Biochemist: The target is a polyketide cyclase / dehydrase and lipid transport protein from Opitutaceae.

Target sequence: MQTRLLTLTLAAPRATAFNFLADIENLPAWTGGLCEWVELHREGWWAYTALGELAVETKVDDIAGVIDLSLRHVSGWSLVIPLRVRSDGEGGALVHAACRQTAGLTDEHYERLFEALLTGLRELPAQLHPELAVA

Starting minibinder: RRRRRRFRFTARQRAALARILAAARRLRRHPGIYVTEINKSDLDFFLGLDEDEVEEYDYEVDEDDEPTAFRVR

Structural biologist: All the structures and outcomes we discuss are computed predictions, not laboratory measurements.

Biochemist: The first step changes binder Lys40 to Gln and Asp50 to Thr. What happens?

Structural biologist: The pair is expected to enhance affinity, and becomes the reference we build on and compare against. Lys40, in helix 2, has no stable partner, whereas Gln grazes target Thr3 and Arg100. Loop residue 50 loses a faint contact with target Ala64. Removing a positive charge near that arginine may help, though neither change is tested alone.

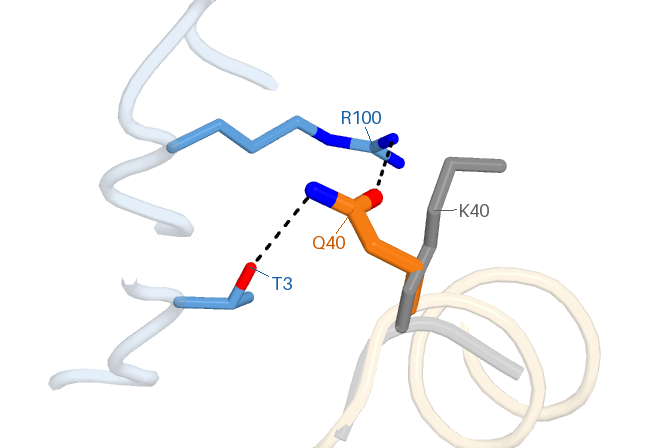
Binder Lys40 to Gln beside target Thr3 and Arg100, with the old side chain gray, the new one orange and target residues blue. Each close-up shows one of several predicted models, with close polar atoms joined by dashes; the text goes by what most predictions agree on, which may be fewer bonds.

Biochemist: What about binder Leu27 to Lys with Arg73 to Asn?

Structural biologist: That is expected to reduce affinity, so the reference stands. Leu27, in helix 1, rests against target Thr7, Leu8 and Thr9; Lys keeps only Thr9. At the binder's tail, Asn replaces a like-charge encounter with target Arg122 by a backbone hydrogen bond. That looks harmless, so I suspect the lost packing.

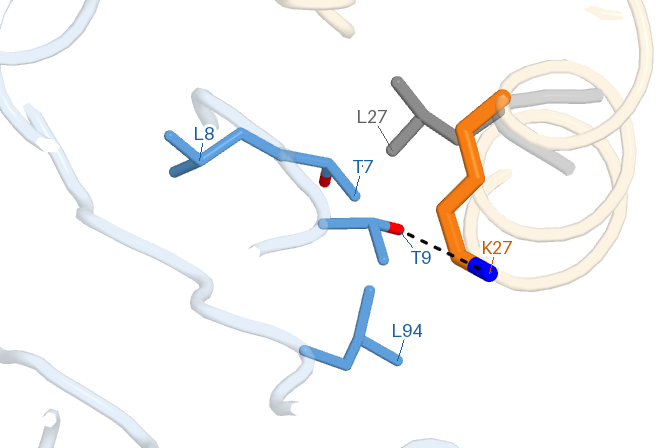
Binder Leu27 to Lys, with target Thr7, Leu8, Thr9 and Leu94.

Biochemist: And Leu27 to Arg, together with Gln40 to Glu?

Structural biologist: Predicted affinity falls, and neither is kept. Glu40 forms a salt bridge with target Arg100, but Arg27 only brushes target Thr9, giving up leucine's packing. A long, charged side chain seems poorly suited to that patch of strand.

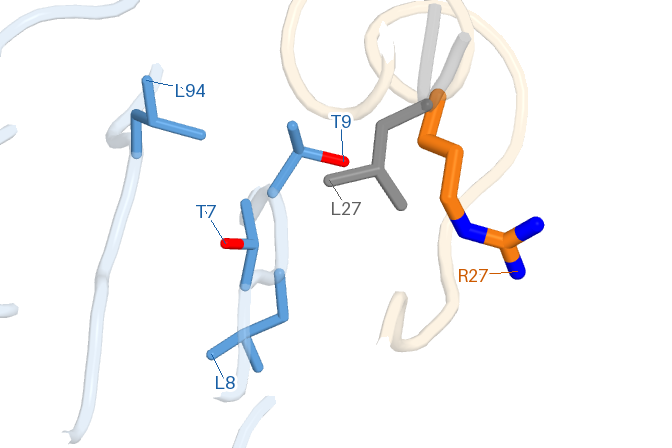
Binder Leu27 to Arg, with target Thr7, Leu8, Thr9 and Leu94.

Biochemist: How does the binder fare with Ile33 to Gln and Leu43 to His?

Structural biologist: They are expected to reduce affinity greatly. In the reference, loop residue Ile33 nestles among target Leu6, Leu8, Leu118, Leu121 and Arg122, while Leu43, in helix 2, meets target Thr3, Ala98 and Arg100. The variant cannot be placed reliably, so its contacts are unknown. Putting polar groups into two packing sites is a plausible cause.

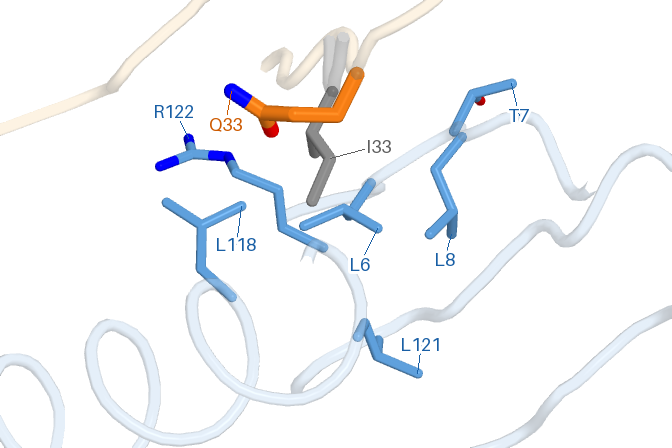
Binder Ile33 to Gln, with target Leu6, Leu8, Leu118 and Leu121.

Biochemist: What comes of Ala24 to Met and Thr36 to Val?

Structural biologist: This step is expected to enhance affinity, and both enter the reference. Ala24, in helix 1, touches target Leu94; the longer Met also reaches target His96. Strand residue 36 keeps its backbone hydrogen bond with target Leu5. Elsewhere, binder Gln40 gains a hydrogen bond to the target's Gln101 backbone, and binder Glu51 loses its salt bridge with target Arg14. Methionine may fill spare room and valine may favor the strand, but their contributions cannot be separated.

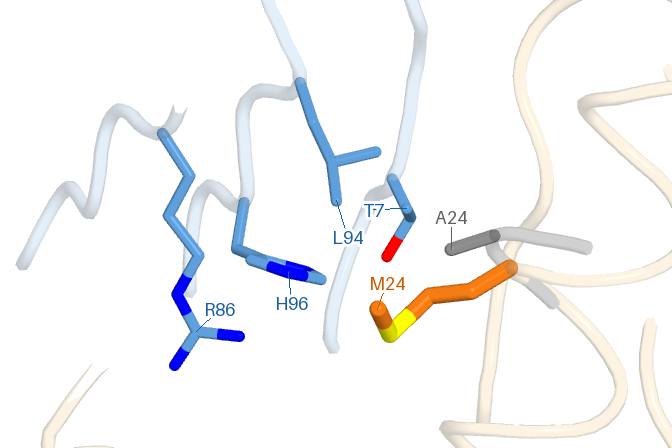
Binder Ala24 to Met, with target Thr7, Arg86, Leu94 and His96.

Biochemist: Next, the binder takes Val35 to Leu and Asn39 to Thr.

Structural biologist: Expected affinity is about unchanged, so the reference stays. Strand residue 35 still meets target Arg4 but trades target Phe114 for Leu6. Loop residue 39 skims target Thr3 either way. Binder Val36 gains packing against target Leu5, perhaps offsetting the hydrogen bonds lost from binder Ile38 and Gln40 to target Thr3 and Arg100, respectively.

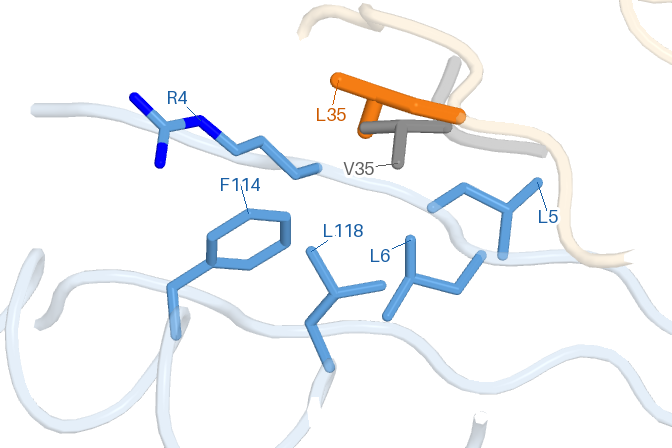
Binder Val35 to Leu, with target Arg4, Leu6 and Phe114.

Biochemist: What do Ile33 to Tyr and Leu43 to Phe do?

Structural biologist: They sharply reduce predicted affinity and are dropped. Ile33's fit among the target's leucines and Leu43's against target Thr3, Ala98 and Arg100 give way to an uncertain binding arrangement. Aromatic rings may be too bulky for one or both sites.

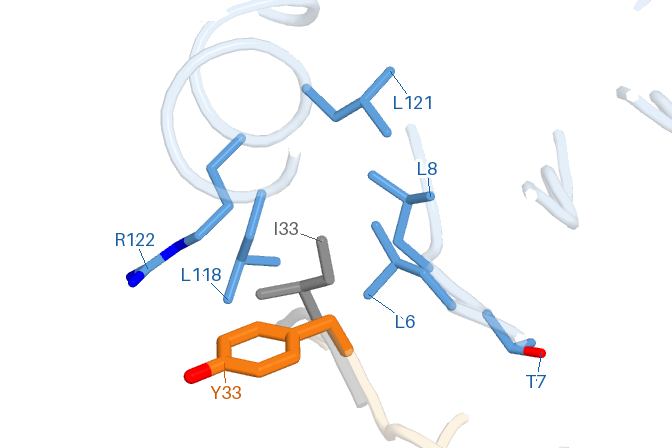
Binder Ile33 to Tyr, with target Leu6, Leu8, Leu118 and Leu121.

Biochemist: And Leu49 to Arg with Arg73 to Phe?

Structural biologist: A large reduction in affinity is expected here too. The original loop residues only graze target Arg86 and Arg122, respectively, and the variant has no dependable placement. Arg49 might repel target Arg86, but such light contacts do not explain the size of the loss.

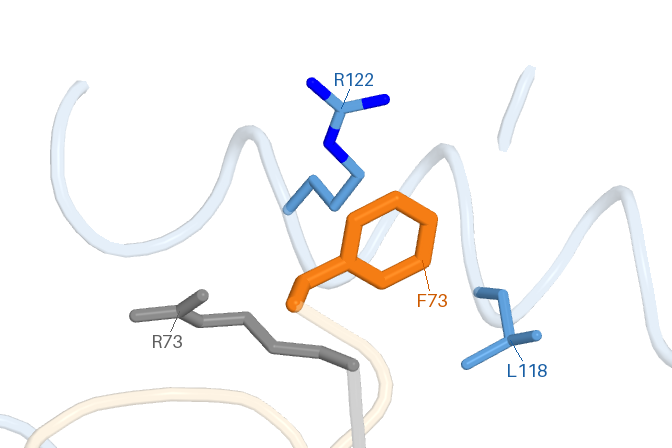
Binder Arg73 to Phe, with target Leu118 and Arg122.

Biochemist: Suppose the binder's loop changes Pro31 to Asp and Ile33 to Val.

Structural biologist: That is expected to reduce affinity substantially. Position 31 has no lasting contact either way. Val33 keeps isoleucine's leucine partners and adds target Arg122, while binder Leu43 gains target Leu5. The contacts do not account for the result; valine may fill the site less snugly, or losing proline may loosen the loop.

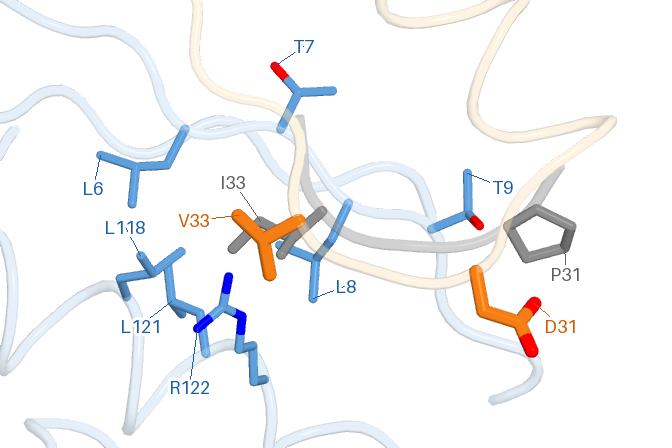
Binder Ile33 to Val and Pro31 to Asp, with target Leu6, Leu8, Leu118, Leu121 and Arg122.

Biochemist: How about Met24 to Tyr and Glu37 to Arg?

Structural biologist: Modelled affinity drops steeply. Tyr24 retains target Leu94 and hydrogen-bonds to the target's Asp88 backbone, but loses target His96. Strand residue Glu37 lightly touches target Thr3 and Arg4; its replacement puts a positive charge beside that arginine. Repulsion and lost packing could both contribute, despite a new contact between binder Val72 and target Leu118.

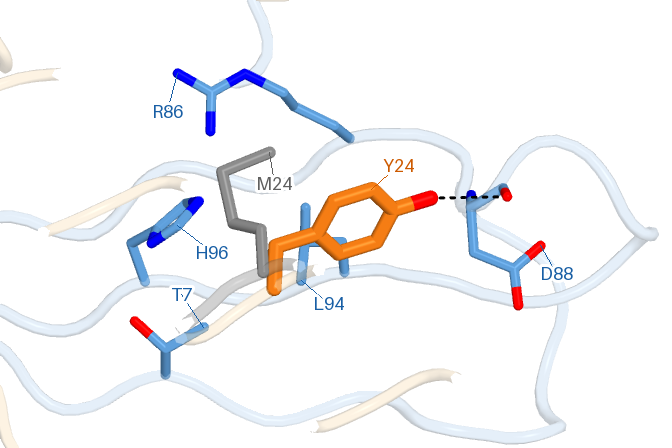
Binder Met24 to Tyr, with target Asp88, Leu94 and His96.

Biochemist: What follows from Val35 to Thr and Ile38 to Ala?

Structural biologist: They are expected to reduce affinity markedly. Thr35 keeps target Arg4 and Phe114, but brings a hydroxyl to a packing site. Loop residue Ala38 keeps the backbone bond to target Thr3 while losing the packing there. Binder Gln40 loses its hydrogen bonds to target Arg100 and Gln101, and binder Leu43 exchanges target Arg100 for Leu5. This stretch probably needs more nonpolar bulk.

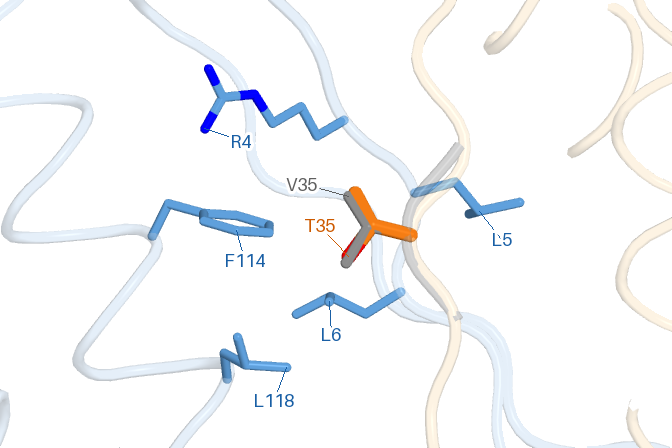
Binder Val35 to Thr, with target Arg4, Leu6 and Phe114.

Biochemist: And Leu27 to Phe plus Leu43 to Ala?

Structural biologist: Much weaker binding is predicted. Phe27 loses hold of target Thr7, Leu8 and Thr9, and Ala43 retains only target Thr3. Binder Gln40 again loses its hydrogen bonds, although binder Glu51 regains target Arg14 and binder Ile38 shifts its packing from target Thr3 to Leu5. The ring may be too large for its site, and alanine too short for the other.

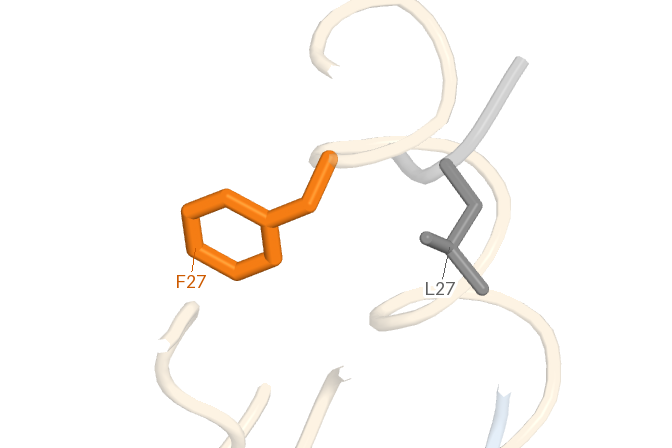
Binder Leu27 to Phe, with the old binder overlaid on the new pose and no target residue near enough to draw.

Biochemist: What is the effect of Ile38 to Phe and Glu51 to Gly?

Structural biologist: Affinity is expected to hold roughly level, and neither is adopted. Phe38 preserves the backbone bond with target Thr3 and moves its packing to target Leu5. In helix 3, Gly51 loses glutamate's hydrogen bond to the target's Ser87 backbone and most of its contact with target Arg86. A gain may cancel a loss, or both may matter little.

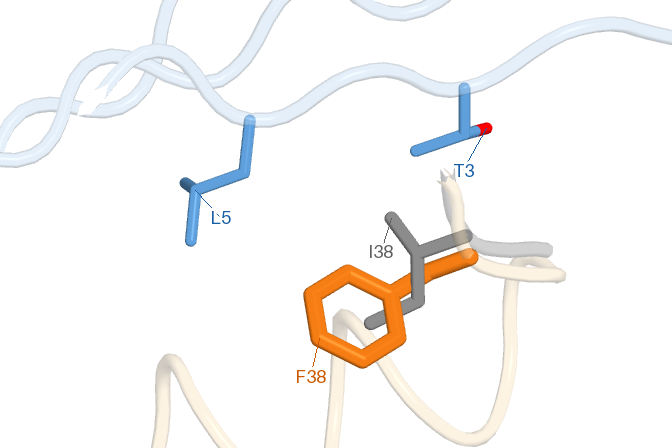
Binder Ile38 to Phe, with target Thr3 and Leu5.

Biochemist: Then Asp44 to Asn with Arg73 to Met?

Structural biologist: These are expected to reduce affinity greatly. Asp44, in helix 2, forms a salt bridge with target Arg100; neutral Asn offers only a hydrogen bond, and binder Gln40 loses its own bond to that arginine. Met73 makes a backbone hydrogen bond to target Arg122, previously just grazed, and binder Leu43 gains target Leu5. The missing charge pair is my likeliest explanation.

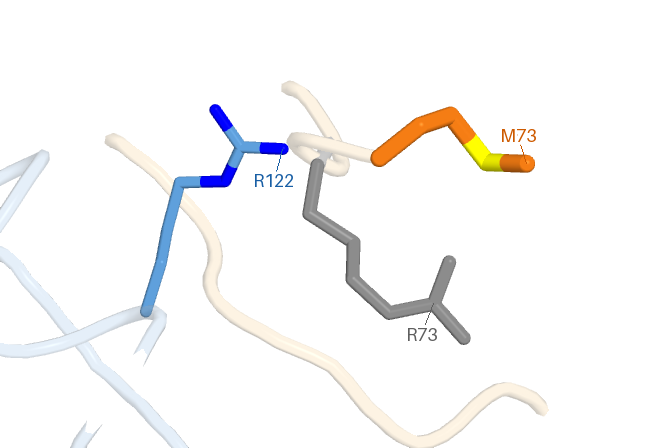
Binder Arg73 to Met near target Arg122, with the old binder overlaid on the new pose.

Biochemist: How do Ile20 to Leu and Arg73 to Gln compare with the reference?

Structural biologist: Computed affinity is far lower. Either residue at position 20, in helix 1, lies against target Leu5. Gln73 loses the faint touch on target Arg122, and binder Gln40 loses its bond to target Gln101. These modest differences leave so large a drop unexplained.

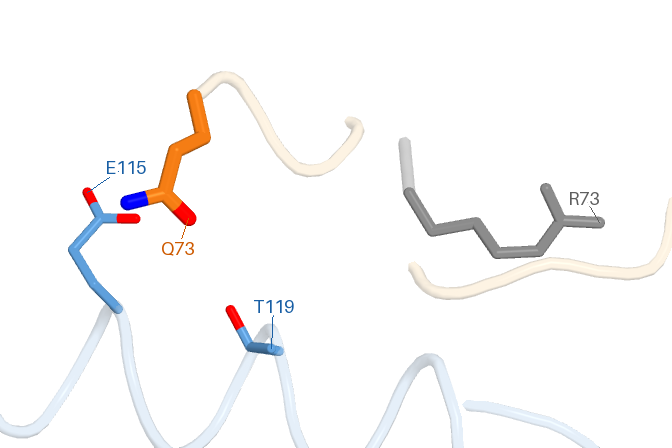
Binder Arg73 to Gln, with target Glu115 and Thr119 and the old binder overlaid on the new pose.

Biochemist: What about Leu27 to Ala and Ile38 to Leu?

Structural biologist: Together they are expected to enhance affinity, giving a new reference. Ala27 gives up packing against target Thr7 and Thr9 but keeps Leu8, and its backbone hydrogen-bonds to Thr9. Leu38 keeps the backbone bond with target Thr3 while its side chain moves to target Leu5. Binder Leu43 loses target Arg100. Alanine may let the helix approach more closely, so lost leucine packing alone probably does not explain the earlier results at 27. The benefit could also come from Leu38.

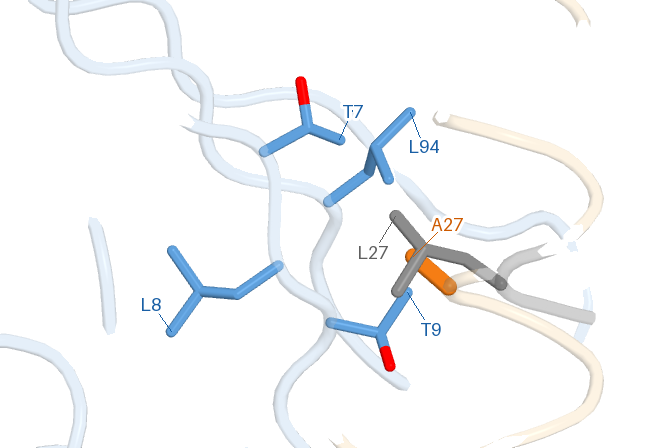
Binder Leu27 to Ala, with target Thr7, Leu8, Thr9 and Leu94.

Biochemist: And Val54 to Leu alongside Val72 to Leu?

Structural biologist: No appreciable shift in affinity is expected, so both valines stay. Leu54, in helix 3, turns a glancing contact with target Arg86 into packing, while tail residue 72 has no stable partner either way. Extra bulk here seems to add little.

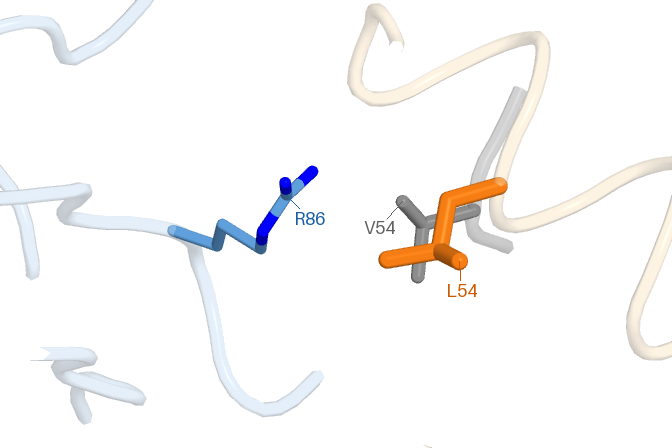
Binder Val54 to Leu, with target Arg86.

Biochemist: What happens with Leu49 to Lys and Glu51 to Lys?

Structural biologist: They are expected to reduce affinity severely. In the current reference, Leu49's backbone hydrogen-bonds to target Arg86, while Glu51 pairs with target Arg14, leans on Arg86 and bonds to the Ser87 backbone. Neither lysine holds any contact, though binder Leu43 regains target Arg100. Since Gly51 is tolerated in an earlier pair, repulsion from the target's arginines may matter more than losing glutamate.

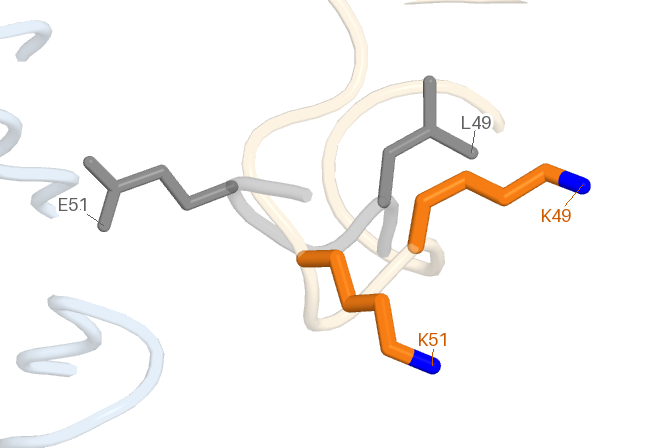
Binder Glu51 to Lys and Leu49 to Lys, with the old binder overlaid on the new pose and no target residue near enough to draw.

Biochemist: And Phe9 to Leu with Val35 to Leu?

Structural biologist: Predicted affinity is reduced, and the reference stands. Loop residue 9 has no steady hold on the target in either form. Leu35 keeps target Arg4 and Phe114 and adds Leu6, so the contacts offer no explanation. With Leu35 tolerated in an earlier pair, Phe9 might be supporting the binder's own fold.

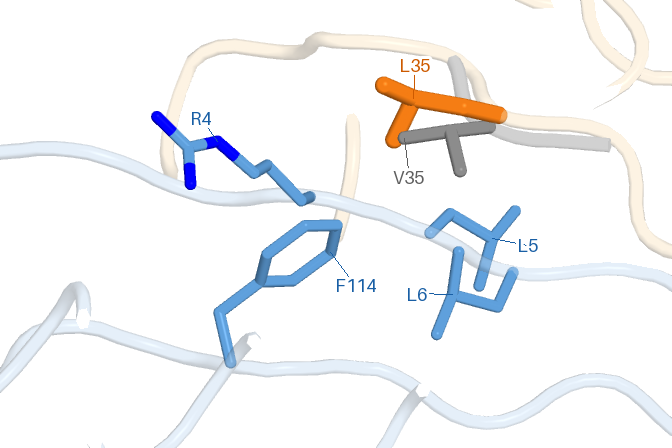
Binder Val35 to Leu, with target Arg4, Leu5, Leu6 and Phe114.

Biochemist: Which design comes out best overall?

Structural biologist: The one carrying Ala24 to Met, Leu27 to Ala, Thr36 to Val, Ile38 to Leu, Lys40 to Gln and Asp50 to Thr. Together these are expected to enhance affinity greatly over the start, and the interface is confidently modelled.

Final sequence: RRRRRRFRFTARQRAALARILAAMRRARRHPGIYVVELNQSDLDFFLGLTEDEVEEYDYEVDEDDEPTAFRVR

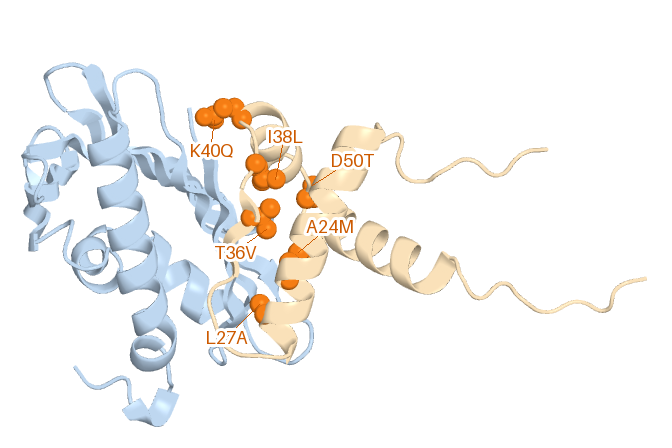
The whole final complex, with the target pale blue, the binder pale orange and side chains that differ from the start as orange spheres.

Biochemist: So what does this target want from a binder?

Structural biologist: The predictions favor backbone pairing of binder residues 34, 36 and 38 with target Thr7, Leu5 and Thr3, surrounded by nonpolar side chains of fitting size. That means binder Ile33 in the target's leucine cluster, Val35 against target Phe114, Met24 over target Leu94 and His96, and a small Ala27 beside target Leu8. Binder Ile20, Leu38 and Phe46 gather around target Leu5, while Leu43 covers target Ala98 and Leu47 meets target Pro82 and Arg84.

The target's arginines favor acidic or neutral polar partners: binder Gln40 and Asp44 for target Arg100, and binder Glu51 for target Arg14 and Arg86. The predictions disfavor positive charge at binder positions 27, 37, 49 and 51, aromatic rings at 24 and 27, replacing Ile33 or Leu43, and neutralizing Asp44. Every step replacing binder Arg73 also lowers predicted affinity, for unclear reasons. All these changes come in pairs, so each single-position preference remains an inference.